# A minibinder against a bacterial winged helix regulator

The binder covers a helical face of the target, a bacterial winged helix family transcriptional regulator, and reaches onto the neighboring strands and their connecting loop. This surface mixes arginines with valines, threonines and glycines.

Target sequence: MYLALKGNEKEEEEIIRIGDIEIIPSRYEVWAKGRQVVLTLKEYELLKFLATHPGRVFTREFLLSEIWGYDYYGGTRTVDVHVGRVRSKLDVENPVIRTVRGVGYMLEEV

Starting binder, 63 residues: SKKETKKFIKNLMKDYVEMNDDITEEDLKDTTSEIKILKSIYNEYYDDFEDDEKEAFLELIYQ

Folding the sequences together gives this model.
């Protein structure tokens, strides 16, 4: 991950890099192999959350609460659907989001 | 796009198999078992799918 660090008179935008994926939080933008990827707000928030905690496994219940909130009435299946959409929209050869059998999801740096 | 939707379905099926102890990867090699799994996913996730995703599932189930 690279952050703009030499800020005295000029600030650079934070960019989170994971393999072929770049996330620009200040603009709610995601880029894959130089192509901008259009995600819904929840898809973006899910990806960014995982990307800021690489290598850590989160259960579907935790992700549901963290991204959709404590009062969300849908089930954990919405997490699965959003992970699937993010994966298909990113369309990269190495899975950015990894499924951990019986537990949940995590993002591994490539 | 239809390519993205097909990838979505493939990824969701793979995750579904990995998260259900009674389903194996061998079940995906048998057409009858694969269709049964697609039907299960379609019914369980119906409320979370977009219209184009629903249509793509039905095309695979009833092709």
């Amino acid at each position: 991950m690279y952050l703009a660090l030499k800020g005295n008179e000029k600030e650079e935008e934070e960019i989170i890099r994971i393999g072929d994926i770049e996330i620009i939080p200040s603009r709610y933008e995601v880029w894959a192999k130089g192509r901008q990827v259009v995600l819904t707000l929840k898809e973006y928030e899910l990806l960014k959350f995982l990307a800021t905690h690489p290598g850590r496994v989160f259960t579907r219940e935790f992700l549901l609460s963290e991204i959709w909130g404590y009062d969300y009435y849908g089930g954990t299946r919405t997490v699965d659907v959003h992970v699937g959409r993010v994966r298909s929209k990113l369309d990269v050869e190495n899975p950015v989001i990894r499924t951990v059998r019986g537990v949940g999801y995590m993002l591994e740096e490539v | 796009s239809k390519k993205e939707t097909k990838k979505f379905i493939k990824n969701l099926m793979k995750d579904y198999v990995e998260m259900n102890d009674d389903i194996t990867e061998e079940d995906l090699k048998d057409t009858t078992s694969e269709i049964k799994i697609l039907k299960s996913i379609y019914n369980e996730y119906y409320d979370d799918f977009e219209d184009d995703e629903k249509e793509a599932f039905l095309e695979l189930i009833y092709q």

All structures and outcomes here are predicted by a model, and none is measured. Each mutant is made from the template, meaning the best design so far, and compared with it.

## Binder helix 1 and the loop after helix 3

E18K leaves predicted affinity about level, and the template stands. Near the end of helix 1, lysine keeps the glutamate's backbone hydrogen bond to target Arg101 and adds packing on Thr99, while binder Met19 loses target Tyr105. A backbone bond needs no particular side chain, which may explain why reversing the charge is tolerated.

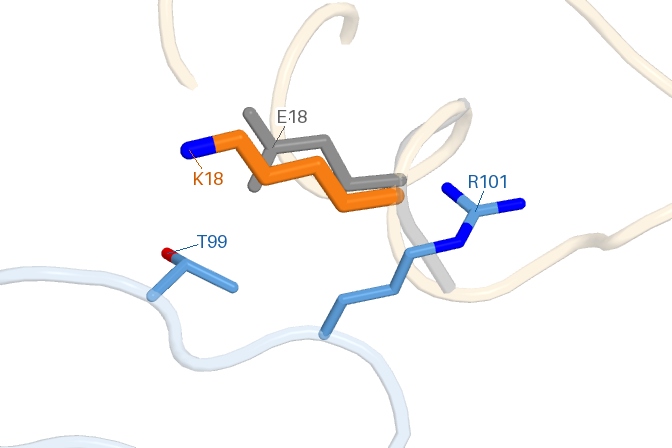
E18K beside target Thr99 and Arg101, with the old side chain gray, the new one orange and target residues blue. The close-ups each come from a single predicted structure, whose polar contacts are dashed; some don't hold up in repeat predictions, and the text doesn't count them.

F49W brings a large predicted loss. Phe49, in the loop after helix 3, rests on target Val81, but the tryptophan mutant cannot be placed with confidence. The larger ring may not fit, though there are no reliable contacts to confirm this.

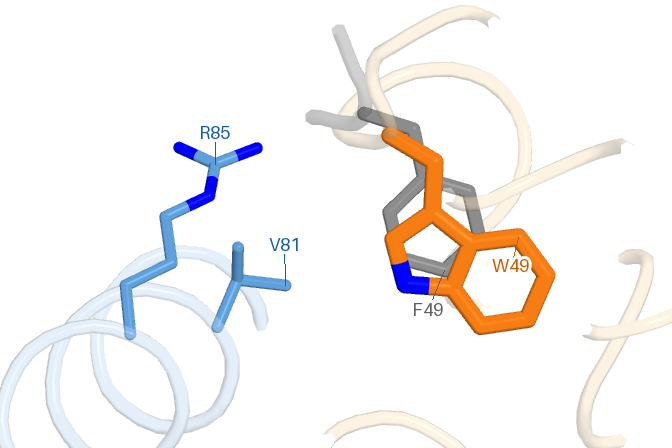
F49W with target Val81 and Arg85.

With N11Y, predicted affinity rises, and this mutant becomes the template. Asn11 in helix 1 only grazes target Arg87, whereas tyrosine lies against both Arg87 and Ser88. Binder Asp48 also picks up target Arg77. The ring probably helps by offering a broad surface to the arginine's long side chain.

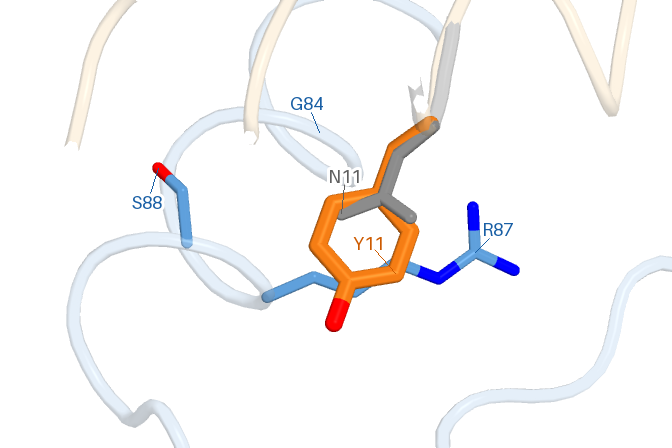
N11Y with target Gly84, Arg87 and Ser88.

F8Y scores far below the template. Either ring at this helix 1 position covers target Val81, Gly84 and Arg85, so the added hydroxyl may be poorly accommodated against the helix. Among shifts elsewhere, binder Tyr11 leaves target Ser88, and binder Asp21 loses its salt bridge to target Arg101.

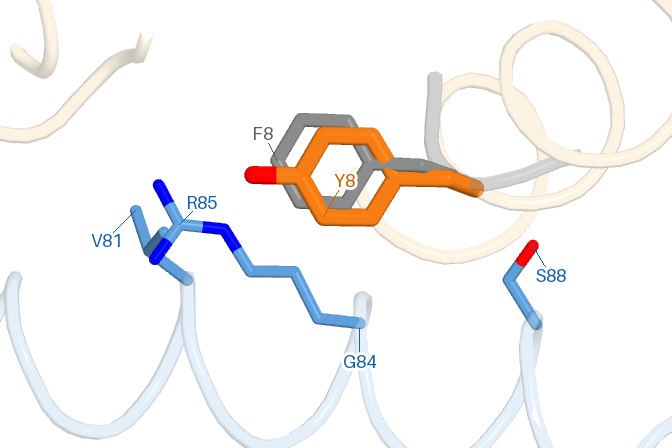
F8Y with target Val81, Gly84, Arg85 and Ser88.

## The loop after helix 1, and helix 3

D21W is a poorer predicted binder. The loop aspartate forms a salt bridge with target Arg101, while tryptophan merely brushes Arg101 and Gly102. New packing by binder Glu4 and Met19 apparently does not make up for the lost charge pair.

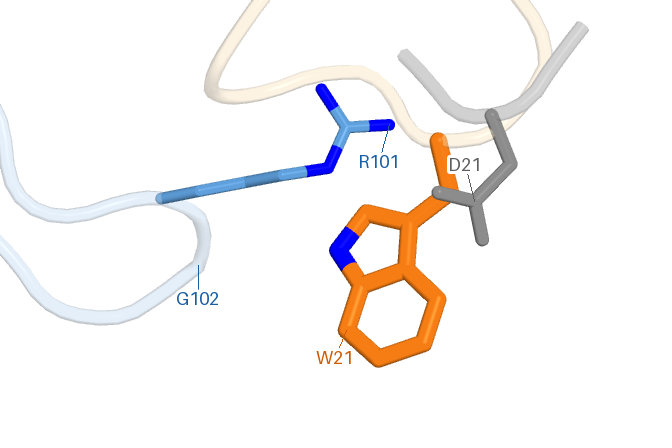
D21W with target Arg101 and Gly102.

Next door, N20E is disfavored by the calculation. Asparagine and glutamate both make only marginal contact with target Arg101, so the extra negative charge gains no salt bridge. The contacts do not explain the loss.

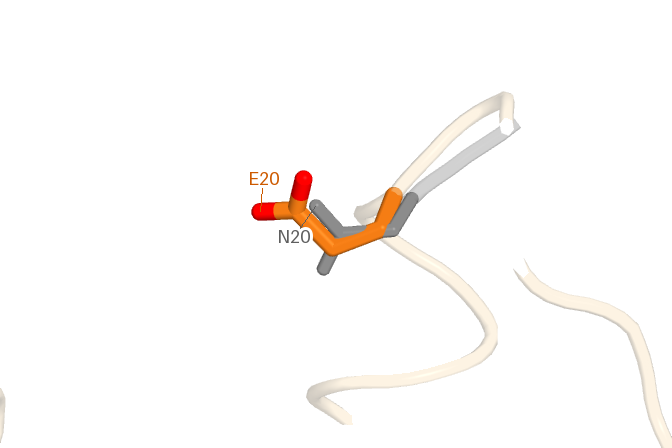
N20E, with no target residue near enough to be drawn.

D48V scores about the same as the template and is not kept. Like the aspartate, valine in helix 3 packs against target Arg77, Thr78 and Val81 and holds a backbone hydrogen bond to Arg85. The negative charge seems dispensable here.

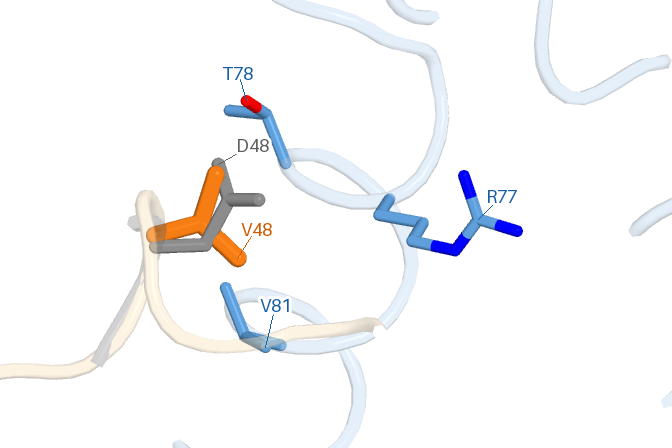
D48V with target Arg77, Thr78 and Val81.

Predicted affinity falls sharply with Y45H. Tyr45 in helix 3 lies across target Arg77, Asp80 and Val81 and hydrogen bonds to Asp80. Histidine keeps Arg77 and Val81 but loses Asp80 altogether, as does binder Leu12. The shorter side chain probably cannot reach the carboxylate that the tyrosine hydroxyl suits.

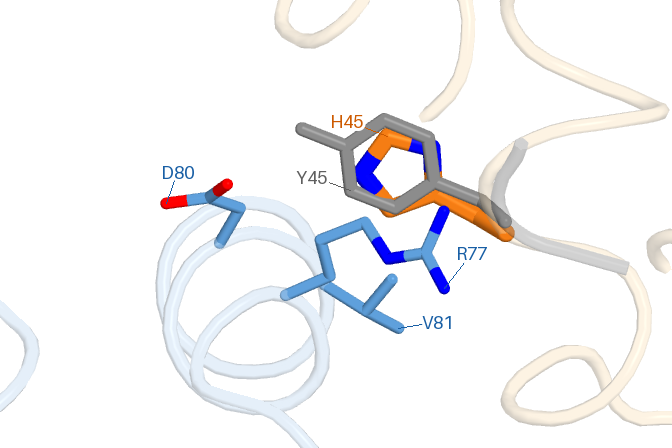
Y45H with target Arg77, Asp80 and Val81.

## The target's strands and adjoining helix

M19F gives a predicted gain and is carried into the template. At the end of helix 1, methionine only skims target Arg60 and Asp80 in the outgoing template. Phenylalanine settles against Arg60, Thr99, Gly102, Gly104 and Tyr105, and binder Asp15 gains a hydrogen bond to Tyr105. Glycines leave backbone exposed for a flat ring to cover, and this fit seems to outweigh losing binder Asp21's salt bridge and Glu18's backbone bond, both to target Arg101.

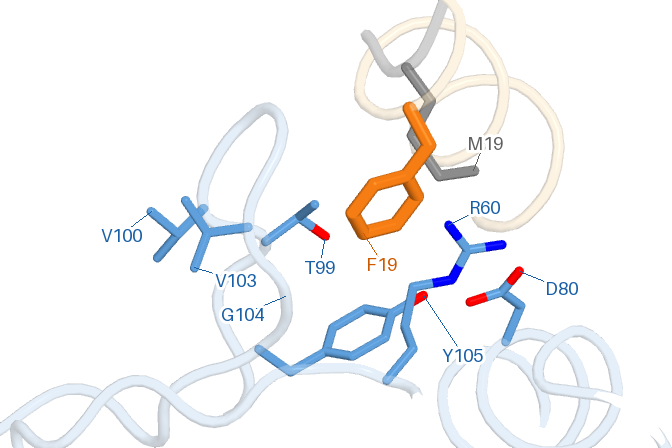
M19F with target Arg60, Thr99, Gly104 and Tyr105 among its neighbors.

Together, D15Y, E44D and D48E make a much poorer predicted binder. In helix 1, Tyr15 packs on target Val83, Gly84, Thr99 and Tyr105, but forfeits the aspartate's salt bridge to Arg87 and hydrogen bonds to Thr99 and Tyr105. In helix 3, the shorter Asp44 loses its salt bridge to target Arg77, while Glu48 keeps the old contacts and adds Arg77. Lost polar pairings are a plausible cause, but no single swap can be blamed.

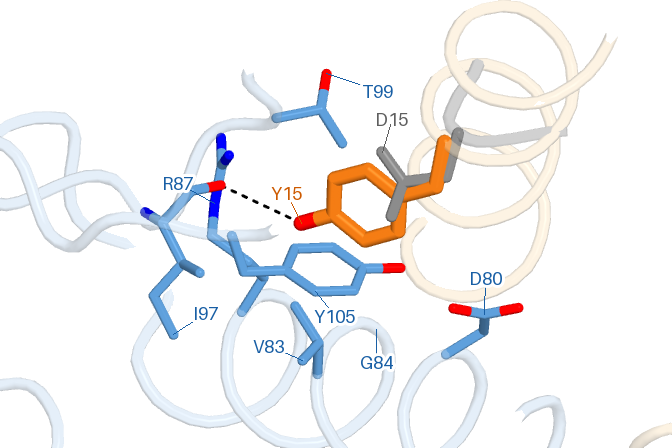
D15Y with surrounding target residues, including Val83, Arg87, Thr99 and Tyr105.

Combining E4A, Y11L and E44L leads to a large predicted loss. Ala4, early in helix 1, gives up the glutamate's packing on target Ser88 and Lys89. Leu11 keeps Arg87 but loses Ser88, and Leu44 touches Arg77 without being able to pair with its charge. Each swap removes something, and their shares cannot be separated.

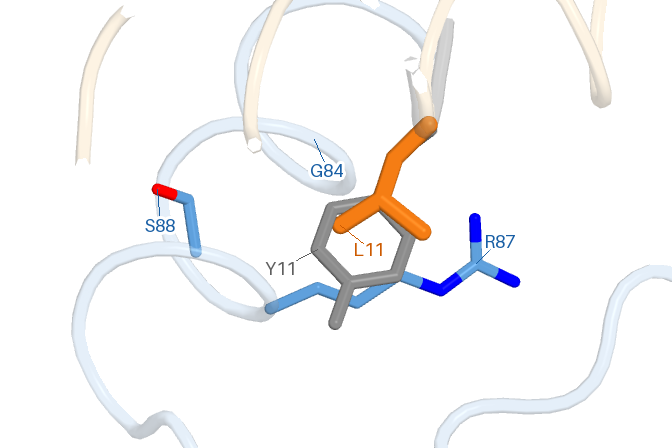
Y11L with target Gly84, Arg87 and Ser88.

F19Y is strongly disfavored by the calculation. Tyrosine retains target Thr99 and Gly102 but loses the phenylalanine's hold on Arg60, Gly104 and Tyr105. The backbone hydrogen bond between binder Glu18 and target Gly102 also goes. The hydroxyl may keep the ring from seating fully.

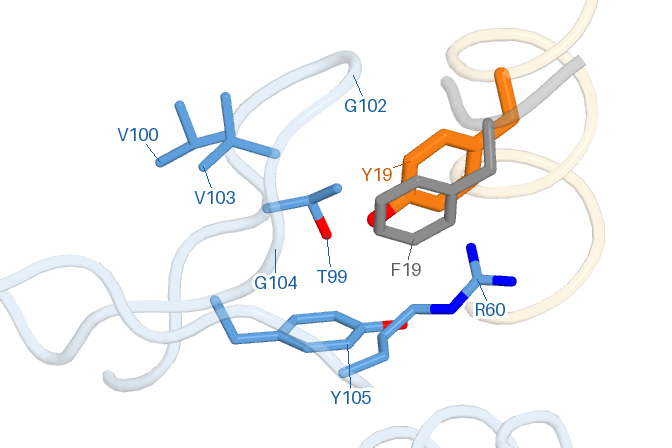
F19Y with nearby target residues, including Arg60, Thr99, Gly102 and Tyr105.

The mutant carrying E18D, E50Q and E53D scores below the template. Asp18 preserves the glutamate's contacts with target Thr99, Arg101 and Gly102. Loop position 50 stays at the fringe of target Arg85, and Asp53 in helix 4 still forms a salt bridge with it. Only binder Asp48's backbone bond to Arg85 disappears, which neither clearly explains the loss nor singles out a swap.

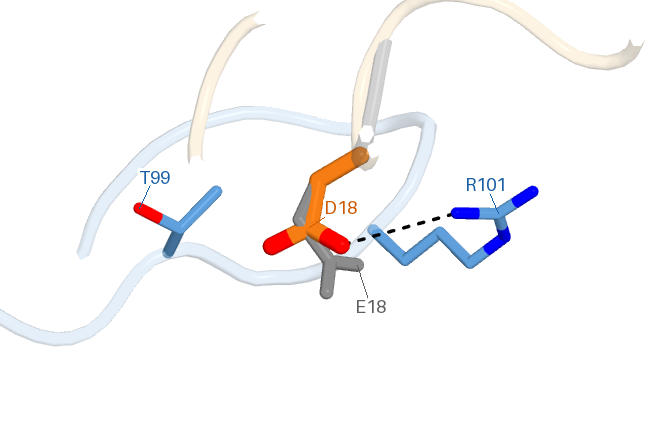
E18D with target Thr99 and Arg101.

## The binder's loops and the length of helix 1

Predicted affinity rises with I23L, I35T and F49L together, and all three enter the template. Loop residue Leu23 makes a backbone hydrogen bond to target Arg101, which isoleucine hardly reaches. Position 35 in helix 3 has no lasting target contact before or after. Leu49 trades the phenylalanine's packing on target Val81 for glancing contact with Val81 and Arg85. The new bond may help, but the credit belongs to the group.

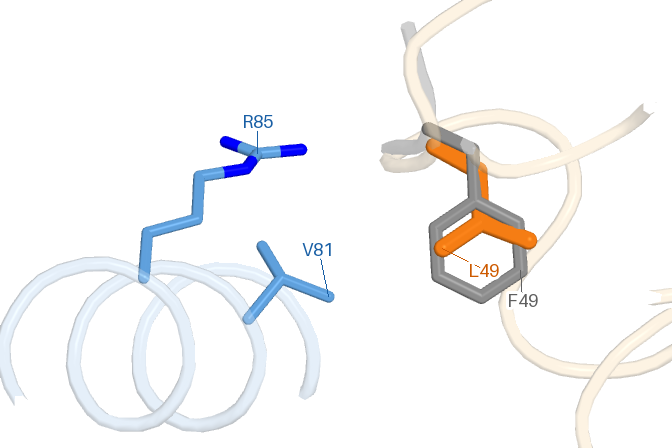
F49L with target Val81 and Arg85.

On this template, F19Y produces a predicted loss. Of the phenylalanine's partners, tyrosine holds only target Arg60, losing Thr99, Gly102, Gly104 and Tyr105. Binder Glu4 also slips off target Ser88 and Lys89. In both backgrounds the ring leaves Gly104 and Tyr105, suggesting that this site has little room for a hydroxyl.

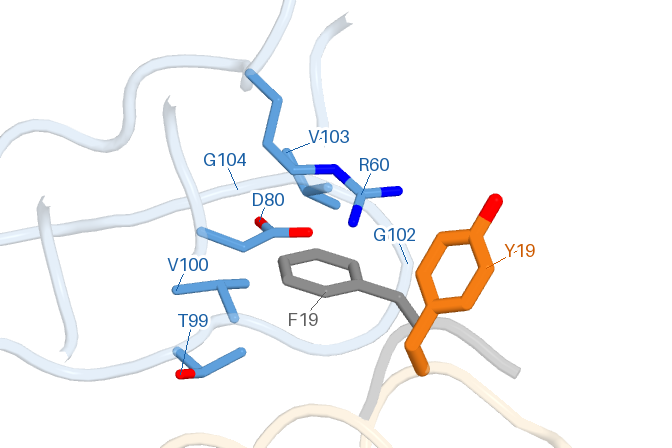
F19Y with nearby target residues, including Arg60, Asp80, Thr99 and Gly104.

For L12F, predicted affinity falls steeply. Leucine and phenylalanine both pack on target Asp80 and Val81 from the middle of helix 1. However, binder Asp15 loses target Tyr105, and binder Asp48 loses its hydrogen bond to target Thr78. The bulkier ring may push its neighbors out of position.

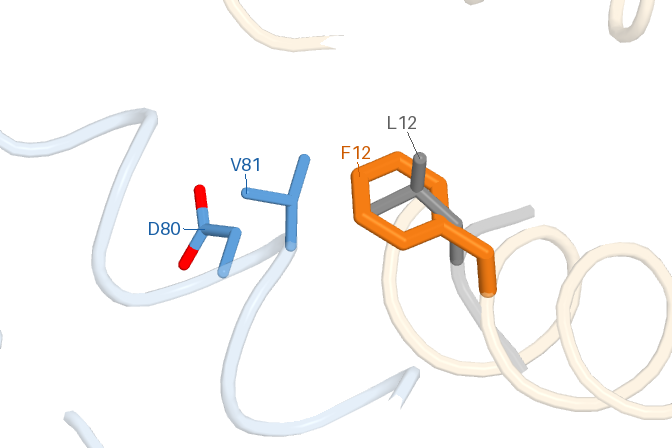
L12F with target Asp80 and Val81.

E4Q makes no appreciable difference to predicted affinity, so Glu4 stays. Glutamine packs on target Ser88 and Lys89 just as glutamate does, suggesting that this contact does not depend on charge.

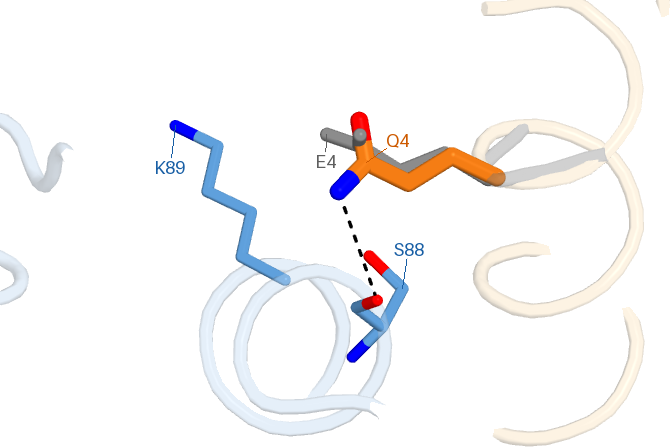
E4Q with target Ser88 and Lys89.

## What the target wants from a binder

The best design carries N11Y, M19F, I23L, I35T and F49L. It scores far above the starting binder, and its interface is predicted with confidence.

Final binder: SKKETKKFIKYLMKDYVEFNDDLTEEDLKDTTSETKILKSIYNEYYDDLEDDEKEAFLELIYQ

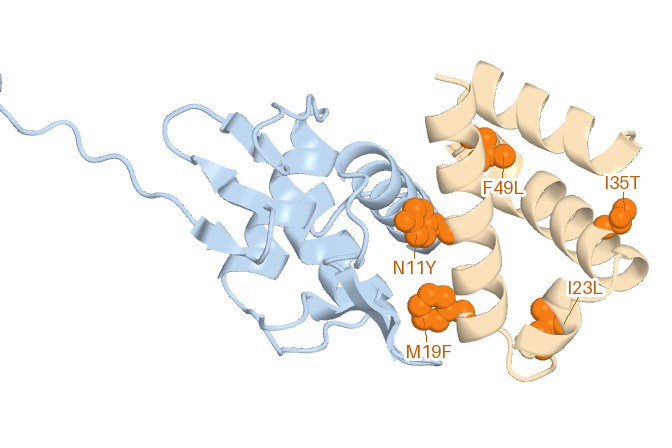
The final complex, with the target pale blue, the binder pale orange and side chains that differ from the start shown as orange spheres.

The predictions favor closely fitted side chains along binder helix 1: Phe8 over target Val81 and Gly84, Tyr11 against Arg87 and Ser88, Leu12 beside Asp80 and Val81, and Phe19 on the patch around Gly104 and Tyr105. In helix 3, they favor Tyr45, which both packs on and hydrogen bonds to target Asp80.

The favored design also keeps acidic partners for the target's arginines, with binder Asp15 at Arg87, Glu53 at Arg85 and Glu44 near Arg77, although these are only varied alongside other swaps. Charge appears less important at binder positions 4, 18 and 48.

The calculation disfavors a ring hydroxyl at binder positions 8 and 19, extra bulk at 12 and 49, and histidine at 45. It also disfavors glutamate at 20 and tryptophan at 21. Aromatic rings are predicted to help where they turn a glancing contact into broad packing, while enlarging the already packed side chains at 8, 12, 19 and 49 lowers predicted affinity.